# Side-chain swaps in a minibinder against a SnoaL-like protein

The target is a SnoaL-like domain-containing protein from Gammaproteobacteria.

Target sequence: MLSTLTHFHGAIGWKRRLLVLLAVVMAASSPLQADPAGNQAMAIQSGLDGEAARTAIAFQQALRDGNAETARRLLADDVYIYEGKGVERSADEYAHHHMPGDMAFLKSLSFTPLEHRVREAGDMAYSVAKTRLQGQYKGKDIDLISVETLVLARTGNGWKIVHIHWSHG

Starting minibinder: MSISDRGGPFGEVLSQIPDVDYFMDYYEFMLDSKSKAEKGIDREDNLKDMKLAESALDEMLEEMSEEELEEVRRRIQ

Co-folded model of the target and the binder:
């Protein structure tokens, strides 16, 4: 029953160390330590340079950080979220039913990205991702694969997530 | 709050923890939302999140045993 919060943002000197002017070091070993850098080098990735991809990544990170304000801003108010037999039909319903529990659960875990692909088609996009979640949560050992599909729509205020499908194993 | 209300991406795992532990996760989230709102950080959104979490907490309390209620009281003191 350990919080993994110490892993999460403990790399406070990270960026300054990387940018000190050791151009050779930056080319050789830059990202360092913290990251997810080491794990991302082995992940299957495509289409991650666009704004829809940045939205999907920001949403994933907001849940992991417990940043409810950012998570809700990236969801459409009438988002549909499907998982197992359940559905939420709005961001408010998600926040009431299980967003706090999801955030608390994710806070104690480490994340290994396995796959992330994003495709934009006009004003719509989809994001598909697989992530391995490992650690302990309230005394239980966790080792599972999270599978996520997001559908995003472009709005006047940027991309919003309009549909989520989650599964795990 | 019933087991079905613990859906979402991690519902199977979350449904296996004690109700009081799950309550405390919501309670901490509610307090964090309240604190952010009091500091003026995205006040409207954080007030909404605080109220939604408070509503979920009230529902959970209605389903708790007397032993669980006593444990909640001990933890939130």
């Amino acid at each position: 029953m350990l919080s993994t919060l110490t892993h999460f943002h403990g790399a406070i000197g990270w960026k300054r160390r990387l940018l000190v002017l050791l151009a050779v070091v930056m080319a050789a070993s830059s990202p360092l330590q913290a990251d997810p850098a080491g794990n991302q080098a082995m992940a299957i990735q495509s289409g991650l340079d666009g704004e829809a991809a940045r939205t999907a990544i920001a949403f994933q990170q907001a849940l992991r950080d417990g940043n409810a304000e950012t998570a809700r801003r990236l969801l459409a108010d009438d988002v549909y979220i499907y998982e197992g037999k359940g559905v939420e039909r709005s961001a408010d319903e998600y926040a009431h039913h299980h967003m706090p529990g999801d955030m608390a659960f994710l806070k104690s875990l480490s994340f290994t990205p396995l796959e992330h692909r994003v495709r934009e088609a006009g004003d719509m996009a989809y994001s598909v991702a697989k992530t391995r979640l490992q650690g302990q949560y309230k005394g239980k050992d966790i080792d599972l694969i999270s599978v996520e599909t997001l559908v995003l729509a472009r709005t006047g205020n940027g991309w919003k997530i309009v549909h989520i499908h989650w599964s795990h194993g | 709050m019933s087991i079905s209300d613990r859906g979402g991406p991690f519902g199977e795992v979350l449904s296996q923890i004690p109700d009081v532990d799950y309550f405390m996760d919501y309670y901490e989230f509610m307090l964090d939302s309240k604190s952010k709102a009091e500091k003026g950080i995205d006040r409207e959104d954080n007030l909404k999140d605080m109220k939604l979490a408070e509503s979920a907490l009230d529902e959970m309390l209605e389903e708790m045993s007397e032993e669980e209620l006593e444990e909640v009281r001990r933890r939130i003191q």

Every structure and binding effect described here is predicted by computation, not measured.

(1) The first variant, D25→E + Y26→Q, ranks far lower than the starting design, which remains the template. In the binder's second helix, D25 forms a salt bridge with target K138 and a hydrogen bond to Y137, while Y26 rests on target P100 and hydrogen-bonds to the backbone of H97 and H98. The variant cannot be placed reliably. Lengthening the acid or removing the ring could each be responsible.

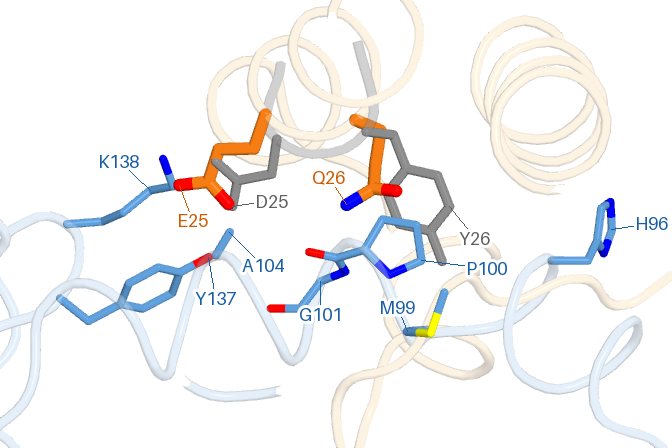
D25→E + Y26→Q laid onto the template's pose near target P100, Y137 and K138, with old side chains gray, new ones orange and target residues blue. Dashes in these pictures mark polar contacts in a single prediction; the text follows the consensus of the predictions, so the two can differ.

(2) D49→L ranks far higher and becomes the template. This third-helix position gives up a salt bridge with target R72 to lie against A68 and E69. Binder K36 also gains a hydrogen bond to the target's G66 backbone, and binder N46 meets E69, although binder K48 no longer packs against target D92. Leucine probably suits the small nonpolar surface of A68 and removes a negative charge near E69.

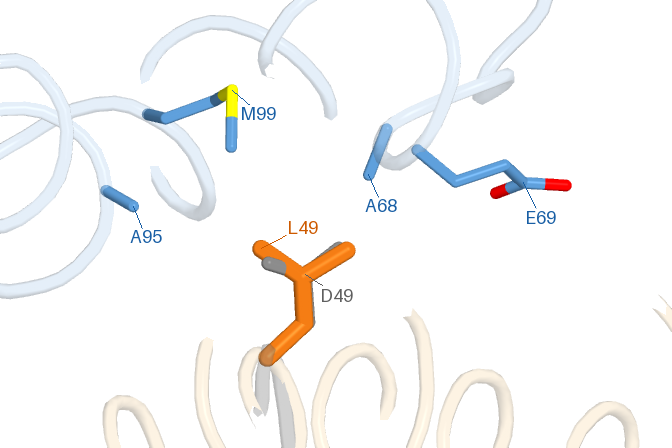
D49→L beside target A68 and E69, with the old binder laid onto the new pose.

(3) With F29→K, the design ranks far lower. The second-helix phenylalanine sits among target A68, M99, P100 and M103, and the lysine variant has no dependable placement. The likely cost is replacing a well-buried ring with a charge that these nonpolar neighbours cannot satisfy.

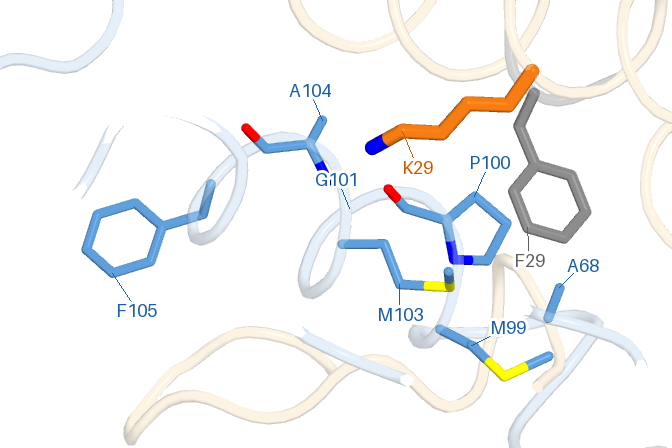
F29→K laid onto the template's pose near target A68, M99, P100 and M103.

(4) The pair I41→Y + L49→E also ranks far lower. In a binder loop, I41 only grazes target E69, and tyrosine finds no lasting partner. Binder E49 touches target A68 and restores the R72 salt bridge, but the contacts from binder K36 to G66 and binder L52 to D92 disappear. The result agrees with a preference for leucine over an acid at 49, though the tyrosine may contribute.

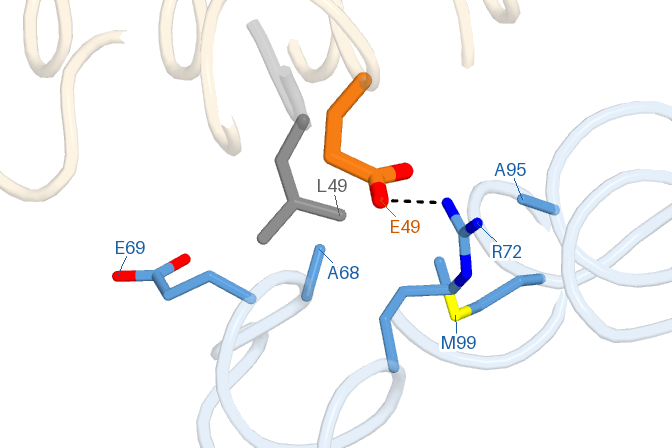
L49→E near target A68, E69 and R72.

(5) Q16→R + K36→R ranks far below the template. Binder Q16, in the first helix, lies against target K140, while binder K36, in the second, bonds to the G66 backbone and pairs with E69. No trustworthy complex emerges after the swaps. Arginine at 16 may repel K140, or its broader tip may fit poorly at 36.

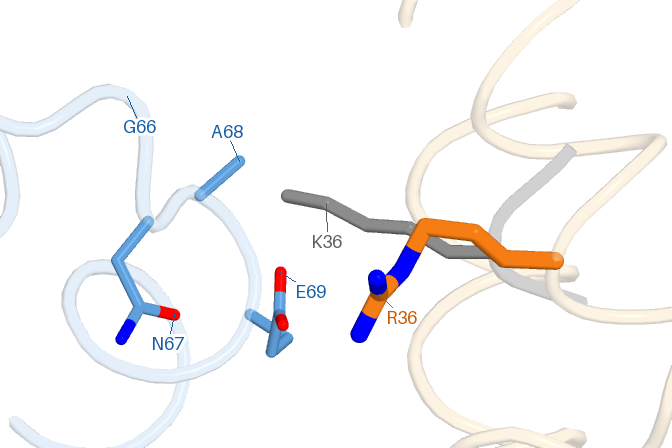
K36→R laid onto the template's pose near target G66 and E69.

(6) E12→Q leaves the ranking essentially level, and the template is unchanged. Neither side chain engages the target consistently from this first-helix position, which probably explains why the charge matters little. Binder K48 regains its packing against target D92 without evident benefit.

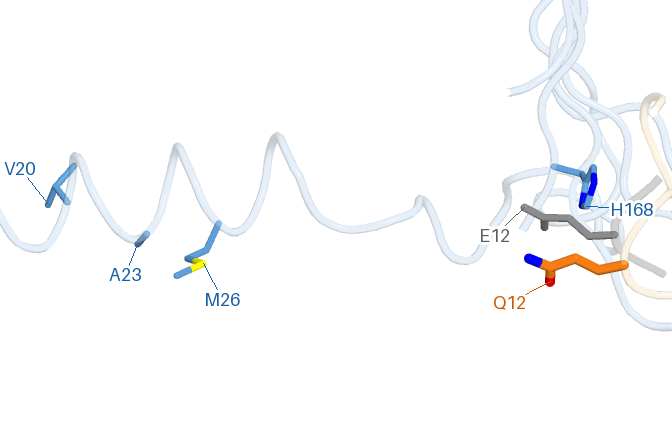
E12→Q with target V20, A23, M26 and H168.

(7) P9→A + M64→F ranks higher, and both swaps are carried forward. In the binder's N-terminal loop, P9 touches target D102 and W166 and makes a backbone hydrogen bond to H168; in this model, alanine keeps only the W166 contact. Loop position 64 stays clear of the target with either side chain. The contacts do not explain the gain, and neither swap can be credited alone.

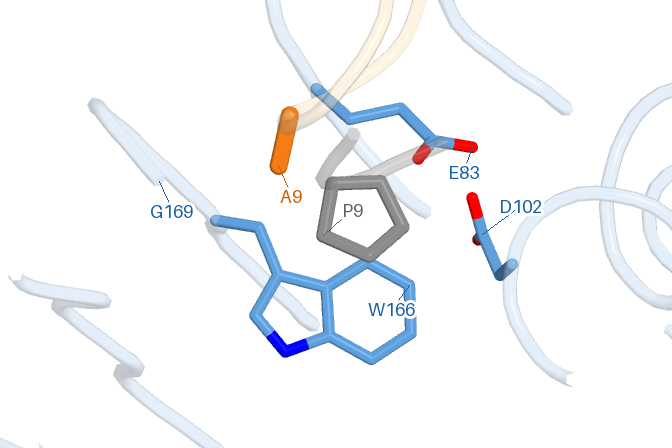
P9→A near target E83, D102 and W166.

(8) Combining G7→L + N46→K gives a variant that ranks far lower. Binder G7 brushes target H98 from the N-terminal loop, and binder N46 meets target E69 from the third helix. The variant's position on the target is unresolved. Lysine might seem a good partner for E69, but it could disturb that residue's pairing with binder K36; alternatively, the loop may need glycine's small size and flexibility.

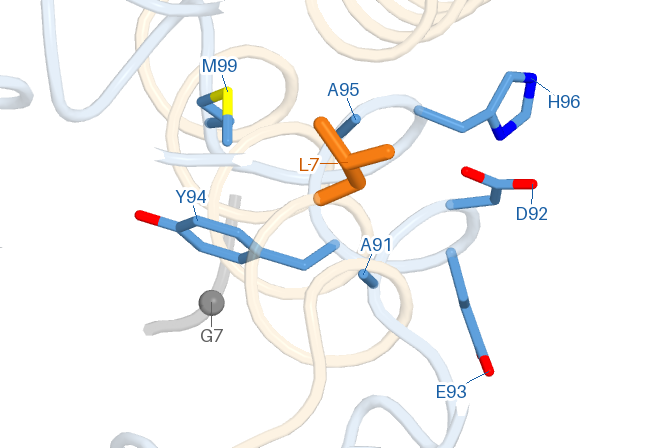
G7→L laid onto the template's pose near target D92, A95, H96 and M99.

(9) Y26→A + I76→Q ranks lower. Binder A26 cannot make tyrosine's hydrogen bond to the target's H97 backbone and scarcely reaches P100, while the fourth-helix swap at 76 loses a contact with target H9. The binder shifts, and its Y22 takes over the H97 bond and meets G101. This substitute apparently falls short, although the two swaps' costs cannot be separated.

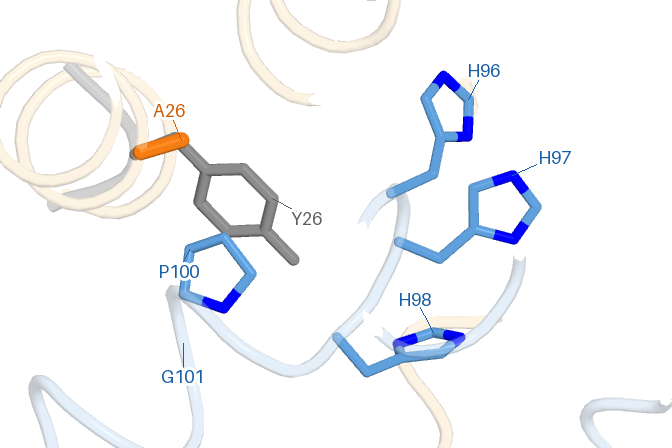
Y26→A near target H97, H98 and P100.

(10) On its own, D25→W ranks far lower. The aspartate fits against target A104 while bonding to Y137 and K138, whereas the tryptophan variant yields no convincing bound arrangement. A bulky neutral ring cannot supply the salt bridge and probably crowds the site. Together with the earlier glutamate variant, this suggests a need for a short acid, though only tryptophan is tested alone.

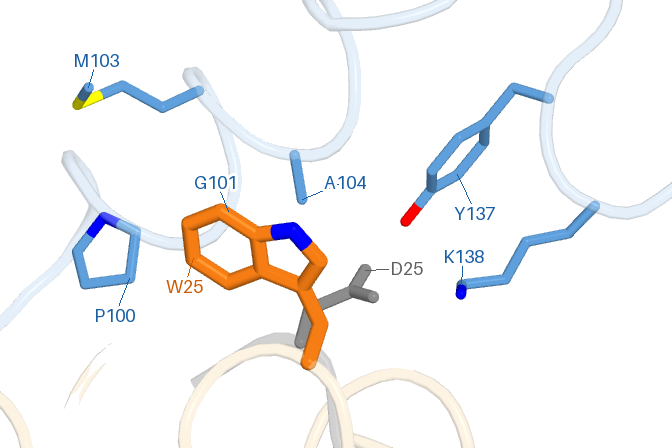
D25→W laid onto the template's pose near target A104, Y137 and K138.

(11) The variant F10→L + Y27→W ranks below the template. From the N-terminal loop, binder F10 nestles among target D102, F105, L106 and L133. Leucine keeps F105 but otherwise meets L144 and H168, and as the pose moves, binder V13 and L14 both leave F105. Second-helix position 27 has no persistent target partner before or after. Poorer filling of the hydrophobic site is plausible, but an indirect effect of tryptophan is not excluded.

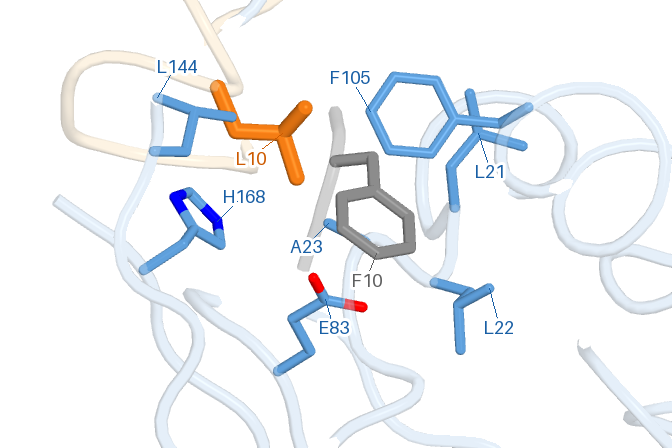
F10→L near target F105, L144 and H168, with the old binder laid onto the new pose.

(12) R6→E ranks far lower. The loop arginine only skims target H98, and glutamate makes glancing contacts with several target residues, including the acids E83 and E88. The binder moves, gaining backbone hydrogen bonds to target E88 and D102 but losing, among other contacts, the salt bridge from its D42 to target R73. Repulsion from this acidic region may explain why so lightly engaged a position matters.

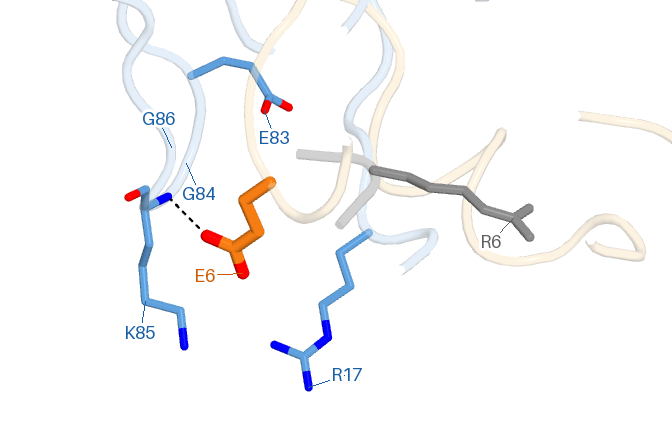
R6→E near target R17, E83 and G86, with the old binder laid onto the new pose.

(13) For E28→W + L57→H, the ranking is again far lower. Second-helix position 28 holds no stable contact in either form, and histidine in the third helix loses leucine's contact with target L2. The pose changes, and binder F10 parts from target D102, L106 and L133. That loss probably matters, but the contacts do not show how either swap causes it.

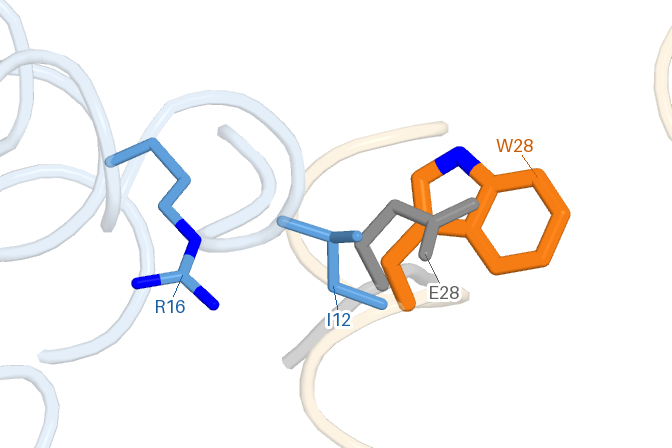
E28→W with target I12 and R16.

(14) S55→K ranks higher and becomes the template. In the third helix, serine's hydrogen bond to target H96 gives way to lysine lying against the same residue. Binder A56 loses its H96 contacts, and binder L61 leaves target L5. Lysine's long aliphatic stem may cover the histidine better, though the contacts alone do not clearly account for the gain.

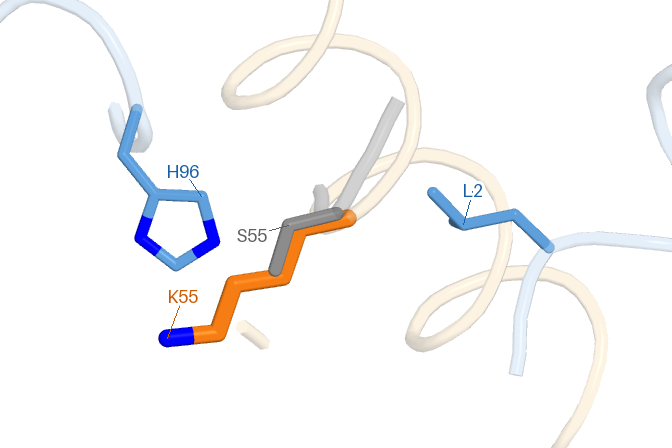
S55→K near target L2 and H96.

(15) I17→Q + L31→D ranks far lower. In the loop after the binder's first helix, I17 lies against target Y137, K138 and K140, while L31 in the second helix has no regular target partner. The variant does not settle into a credible pose. Glutamine may cover the tyrosine ring and lysine stems poorly, or aspartate may destabilize the binder's own helix.

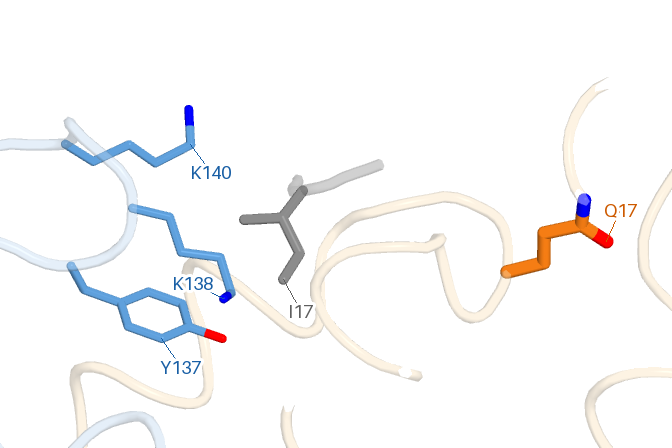
I17→Q laid onto the template's pose near target Y137, K138 and K140.

The best design carries P9→A + D49→L + S55→K + M64→F and ranks far higher than the start. Its interface is confidently predicted, and in this model the backbone of binder A9 hydrogen-bonds to target E83, D102 and H168.

Final minibinder: MSISDRGGAFGEVLSQIPDVDYFMDYYEFMLDSKSKAEKGIDREDNLKLMKLAEKALDEMLEEFSEEELEEVRRRIQ

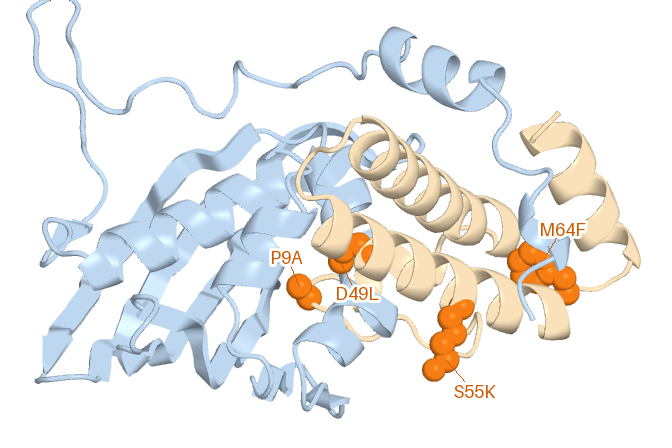
The final complex, with the target pale blue, the binder pale orange and side chains that differ from the start shown as orange spheres.

The predictions favor a binder that covers the target's nonpolar patches and places short-range polar bonds around them. The clearest preferences, from single swaps, are for phenylalanine at binder position 29 against target A68, M99 and P100; leucine at 49 against A68 and E69; aspartate at 25 beside Y137 and K138; and lysine at 55 along H96. Paired swaps give weaker support for keeping binder F10 against target F105, L106 and L133, binder Y26 against H97 and P100, binder I17 against Y137, and binder K36 at G66 and E69. Alanine at 9 and phenylalanine at 64 are favored only as a pair.

The predictions argue against a charge at binder position 29, bulk at 25, an acid at 6 near target E83 and E88, and an acid at 49, even though it can form a salt bridge with target R72.